Scientist: The target is a PqqD family protein from Bacteroidales, possibly just one domain of it, and the binder is an antibody Fv.

Target: MRIKEGFKMRTLGNEFIIVGEGLAQVNFNKMISLNHTAAYLWQEVFGKEFTNADLVKLLLDKYEVTEEVATADVDNLVKKWIEAGLVEE

Starting design: VH: QVQLVQSGAEVKKPGASVKVSCKVSGYNFKRYIVHWVRQAPGKGLEWMGGFAALLDTAIYAQKFQGRVTMTEDTSTDTAYMELSSLRSEDTAVYYCATHKITGFGGVSLDPWGQGTLVTVSS VL: QSVVTQPPSVSAAPGQKVTISCSGSSSKIAGMKISWYQQLPGTAPKLLIYDNSNRPSGIPDRFSGSKSGTSATLGITGLQTGDEADYYCGTWDDSINRFVFGGGTKLTVL

Where does the antibody sit?

Colleague: Across the target's loop from V26 to M31 and neighbouring strands, reaching helix residue K80. Binder residues carry HC or LC for heavy or light chain, numbered sequentially along each; unprefixed residues are the target's. Every structure and outcome here is a computer prediction, not a measurement.

Scientist: How does the swap LC S95→H affect binding?

Colleague: Predicted binding is essentially unaltered. The CDR-L3 serine has no steady contact and histidine only grazes L23, so the starting design remains the running best.

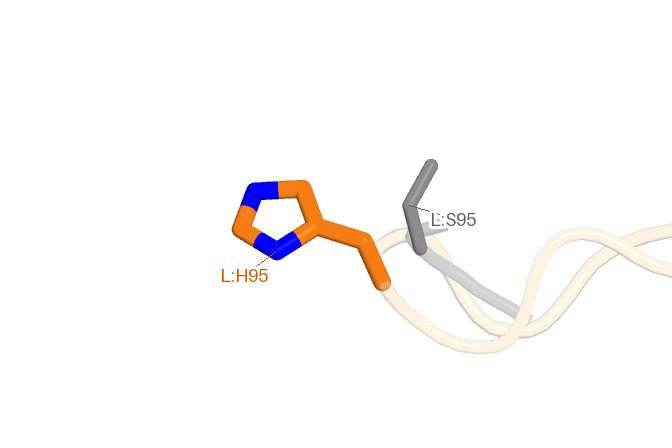
LC S95→H, with no target residue near enough to draw; close-ups show old side chains in gray, new ones in orange and target residues in blue. The close-ups each come from a single predicted structure, whose polar contacts are dashed; the discussion ignores those that don't recur across predictions.

Scientist: Is HC G106→A favourable?

Colleague: It is predicted to be neutral, and isn't kept. This CDR-H3 glycine shares a backbone hydrogen bond with N29, which alanine only brushes. The LC D94 bond to N29 and HC I59 contact with V26 also go, so the contacts don't explain the tie.

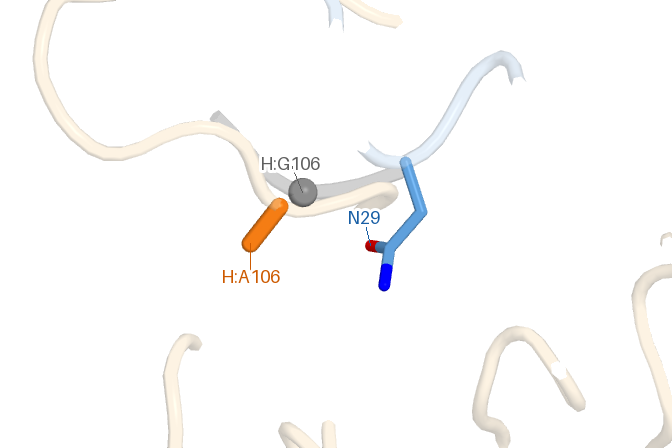
HC G106→A beside target N29.

Scientist: True or false: HC R31→N with HC G50→H favors binding.

Colleague: False; predicted binding is far worse. The CDR-H1 arginine forms a salt bridge with E15, and the CDR-H2 glycine lies just against F28. This candidate has no reliable pose, and neither swap can be blamed alone.

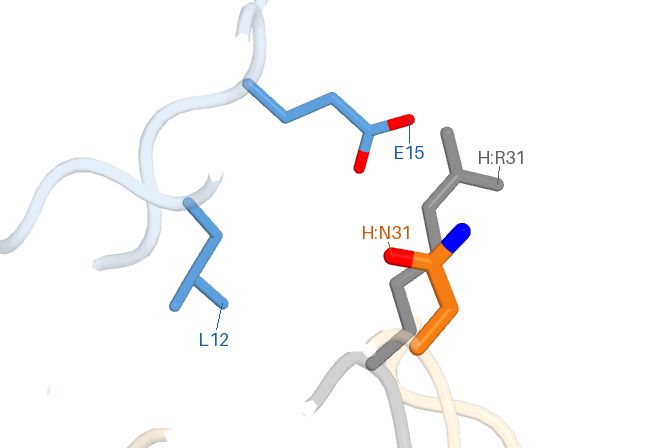
HC R31→N with target L12 and E15.

Scientist: Would HC R31→M be a step backward?

Colleague: No, a predicted step forward, and it becomes the running best. Methionine gives up the salt bridge but rests against both E15 and I17. The charge seems dispensable, and an uncharged side chain may suit this partly hydrophobic strand surface.

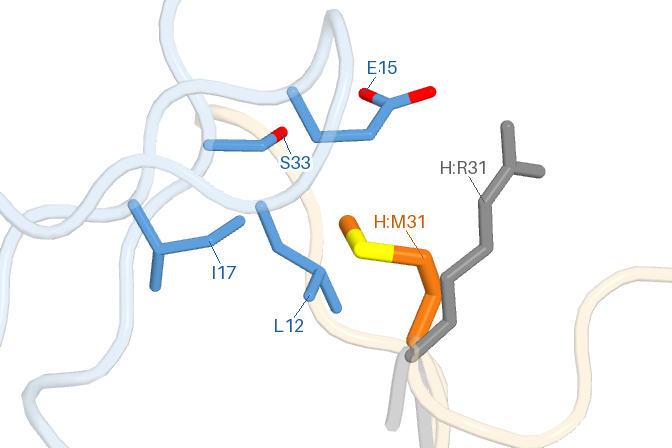
HC R31→M with target L12, E15, I17 and S33.

Scientist: Does the LC W92→N candidate bind less well than the running best?

Colleague: Yes, less well in the prediction. The CDR-L3 tryptophan hydrogen-bonds to N27 and covers F28 and N29. Asparagine retains only N29, through packing and a backbone hydrogen bond. HC H35 picks up F28 as HC A52 loses it, but that probably cannot replace a broad aromatic ring.

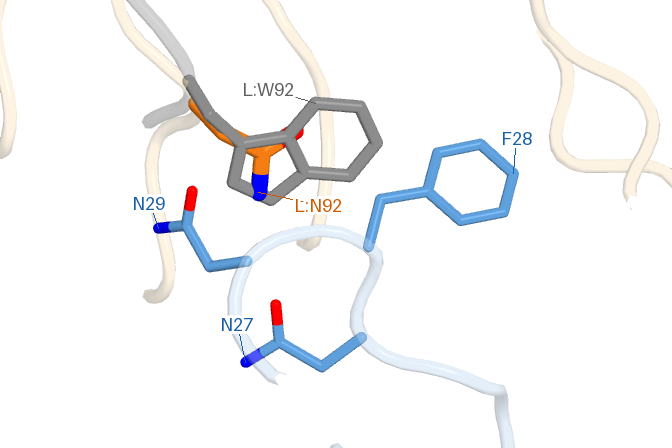
LC W92→N with target N27, F28 and N29.

Scientist: What is the effect of HC G50→I?

Colleague: Predicted binding suffers. Isoleucine presses on F28 where glycine hardly reaches it, and HC T57 joins in. More contact need not mean a better fit: glycine probably leaves room that the ring needs.

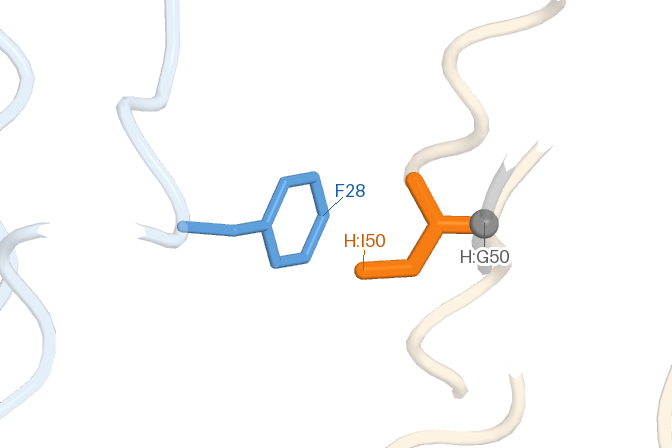
HC G50→I beside target F28.

Scientist: Is HC F51→I with HC I101→L a favourable change?

Colleague: No, the prediction is unfavourable. HC position 51 only skims F28 either way. In CDR-H3, leucine keeps I17 and M31 but loses I32, and the backbone hydrogen bonds that HC T102 and HC G103 offer S33 thin out. Isoleucine's branching may help seat the loop, though the two swaps aren't separated.

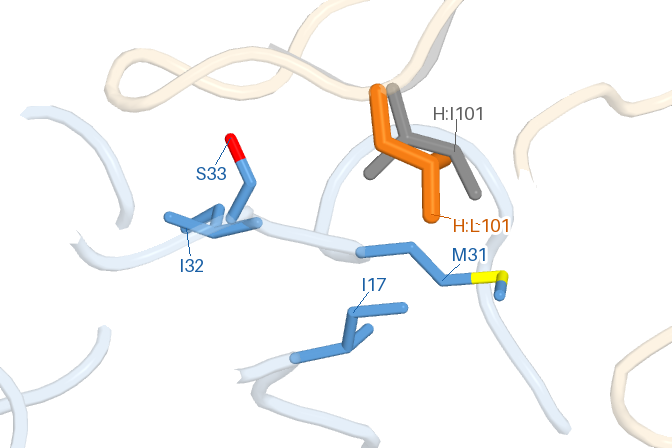
HC I101→L with target I17, M31, I32 and S33.

Scientist: True or false: LC D94→Y favors binding.

Colleague: False; it is expected to weaken binding. The CDR-L3 aspartate hydrogen-bonds to N27 and N29, while tyrosine finds no lasting contact. A compact carboxylate seems well matched to those two amides.

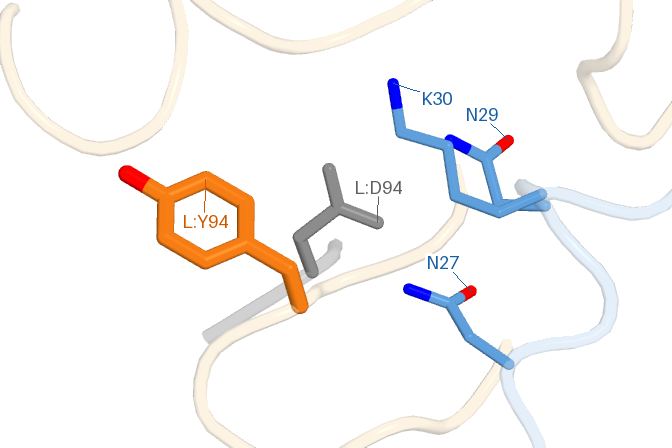
LC D94→Y with target N27, N29 and K30.

Scientist: Would HC G103→D with HC G105→N be a step backward?

Colleague: No, the model has it as an advance, and both enter the running best. Aspartate keeps the backbone bond to S33 and adds packing and a salt bridge with K80. Asparagine settles against N29 and A84, where glycine only grazed N29, M31 and I32. Elsewhere, HC L54 takes over R10 from HC L55, and HC I101 leaves I17. Reaching the helix plausibly helps, but neither swap can take sole credit.

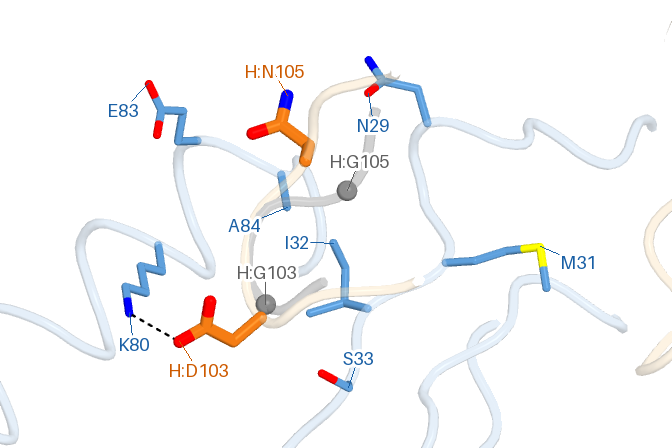
HC G103→D and HC G105→N with target N29, S33, K80, E83 and A84.

Scientist: Does the HC L55→W candidate bind less well?

Colleague: Yes, far less well by prediction. The CDR-H2 leucine nestles among V19, E21, V26 and M31. Tryptophan gains R10 but loses E21 and V26, while HC D103 stops packing against K80 and HC N105 against N29. The bulky ring may unseat the wider interface.

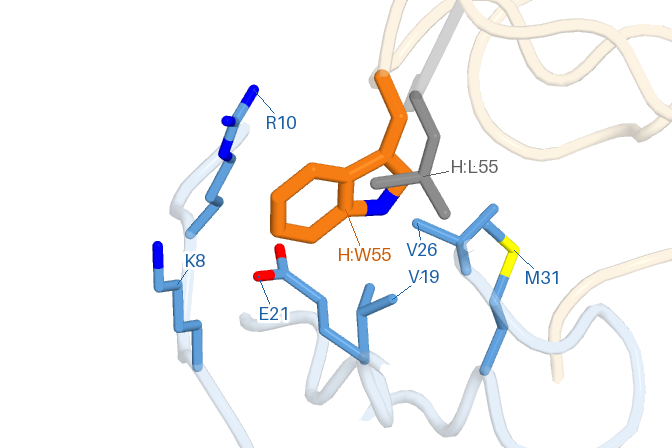
HC L55→W with target R10, V19, E21, V26 and M31.

Scientist: How would you characterise HC M31→S?

Colleague: Computed binding is about the same, so methionine stays. In this running best it lies against L12, E15 and I17. Serine barely reaches the latter two, while HC I101 regains I17. Methionine's packing therefore looks optional, and its earlier gain may owe more to removing arginine.

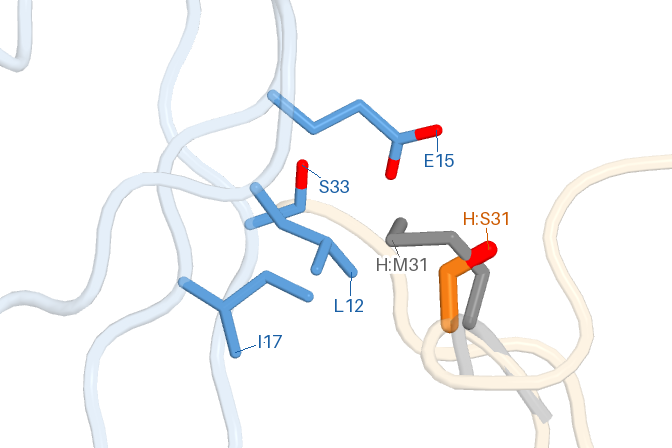
HC M31→S with target L12, E15, I17 and S33.

Scientist: Is HC F104→K favourable?

Colleague: Yes, it is predicted to be, and it becomes the running best. The CDR-H3 phenylalanine by now only brushes I32, whereas lysine lies against K80. HC L55 loses E21 and HC T57 loses V26. Two lysines would ordinarily repel, so the contacts don't readily explain the gain; perhaps their hydrocarbon stems touch while the charges point apart.

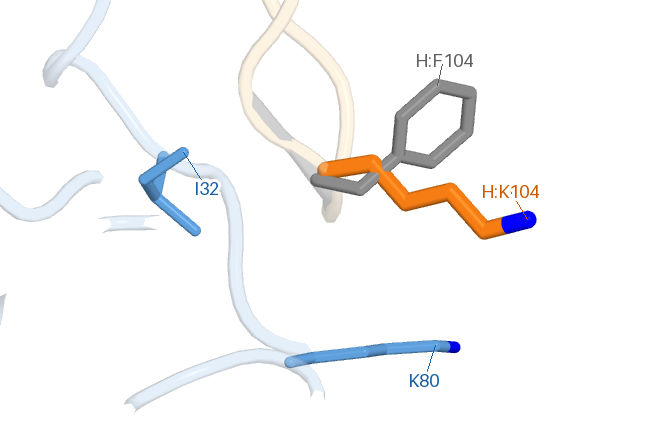
HC F104→K with target I32 and K80.

Scientist: True or false: HC I33→Y favors binding.

Colleague: False; modelled binding falls sharply. The CDR-H1 isoleucine sits against F28, but tyrosine meets M31 instead. HC H99 also loses F28, HC H35 and HC V107 pick it up, and HC K104 leaves K80. The larger side chain probably distorts the pocket around F28.

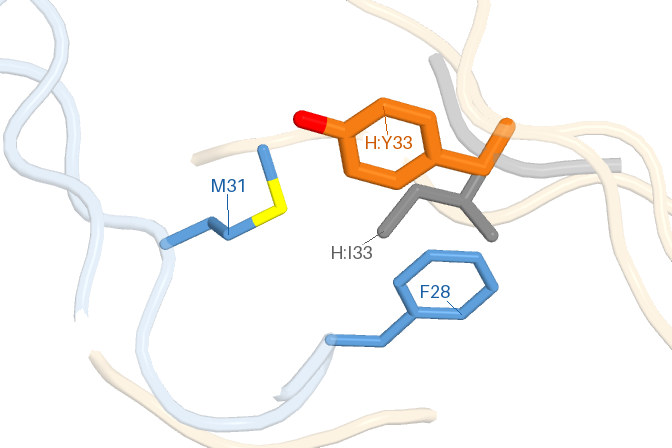
HC I33→Y with target F28 and M31.

Scientist: Would HC I101→L with LC D94→S be a step backward?

Colleague: Yes, a large predicted one. Leucine trades I32 for I17, serine keeps the bond to N27 but not N29, and HC N105 loses its hydrogen bond to the E83 backbone. Either swap could be responsible, as this leucine again comes with a partner.

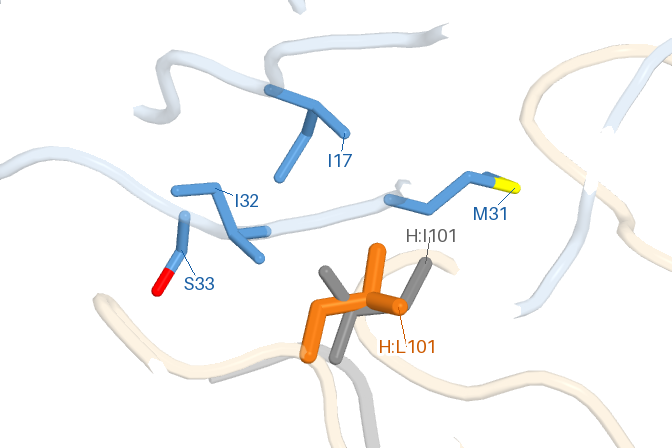
HC I101→L with target I17, M31, I32 and S33.

Scientist: Does HC G50→I on the current running best bind less well?

Colleague: Yes, predicted binding is far poorer. Glycine still just meets F28, and with isoleucine there is no trustworthy pose to read contacts from. That fits the earlier suggestion of crowding.

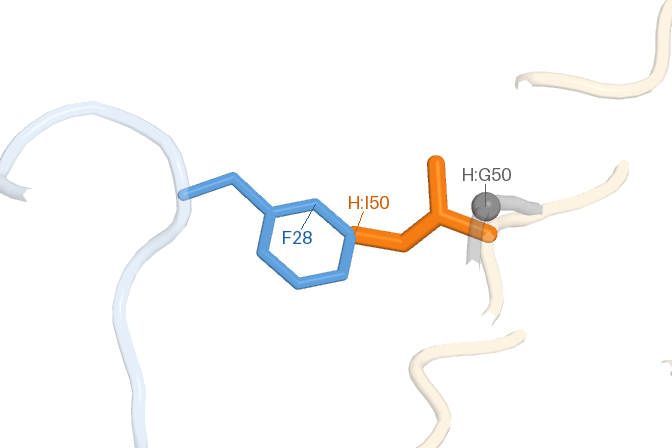
HC G50→I, laid onto the earlier design's pose, beside target F28.

Scientist: Which design is best overall?

Colleague: The one carrying HC R31→M, HC G103→D, HC F104→K and HC G105→N. It is predicted to bind far better than the start, with a confidently modelled interface.

Final design: VH: QVQLVQSGAEVKKPGASVKVSCKVSGYNFKMYIVHWVRQAPGKGLEWMGGFAALLDTAIYAQKFQGRVTMTEDTSTDTAYMELSSLRSEDTAVYYCATHKITDKNGVSLDPWGQGTLVTVSS VL: QSVVTQPPSVSAAPGQKVTISCSGSSSKIAGMKISWYQQLPGTAPKLLIYDNSNRPSGIPDRFSGSKSGTSATLGITGLQTGDEADYYCGTWDDSINRFVFGGGTKLTVL

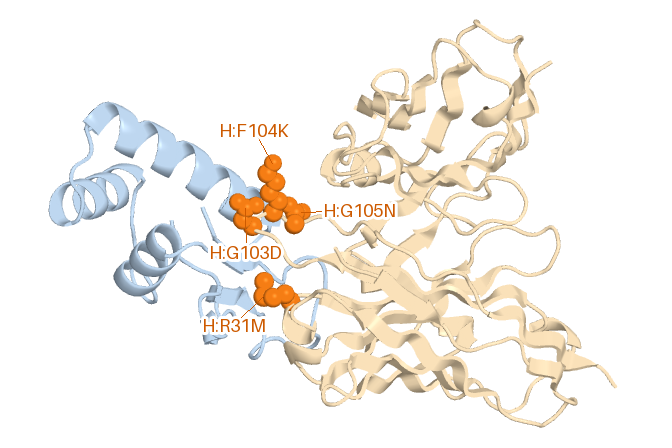
The whole final complex, with the target pale blue, the binder pale orange and side chains that differ from the start as orange spheres.

Scientist: So what does this target want from a binder?

Colleague: The predictions favor a snug pocket for F28, lined by HC I33, HC A52, HC I59, HC H99 and LC W92, with glycine leaving space at HC position 50. Medium aliphatic side chains suit the hydrophobic patch: HC L54 and HC L55 over I17, V19, V26 and M31, and HC I101 against M31 and I32.

Around that core they favor polar partners: LC D94 for N27 and N29, and CDR-H3 backbone bonds to S33. At the helix they favor HC D103 and HC K104 by K80, with HC N105 by E83 and A84. Uncharged methionine or serine serves at HC position 31.

They argue against extra bulk at HC positions 33, 50 and 55, and against giving up the LC W92 ring or the paired hydrogen bonds of LC D94.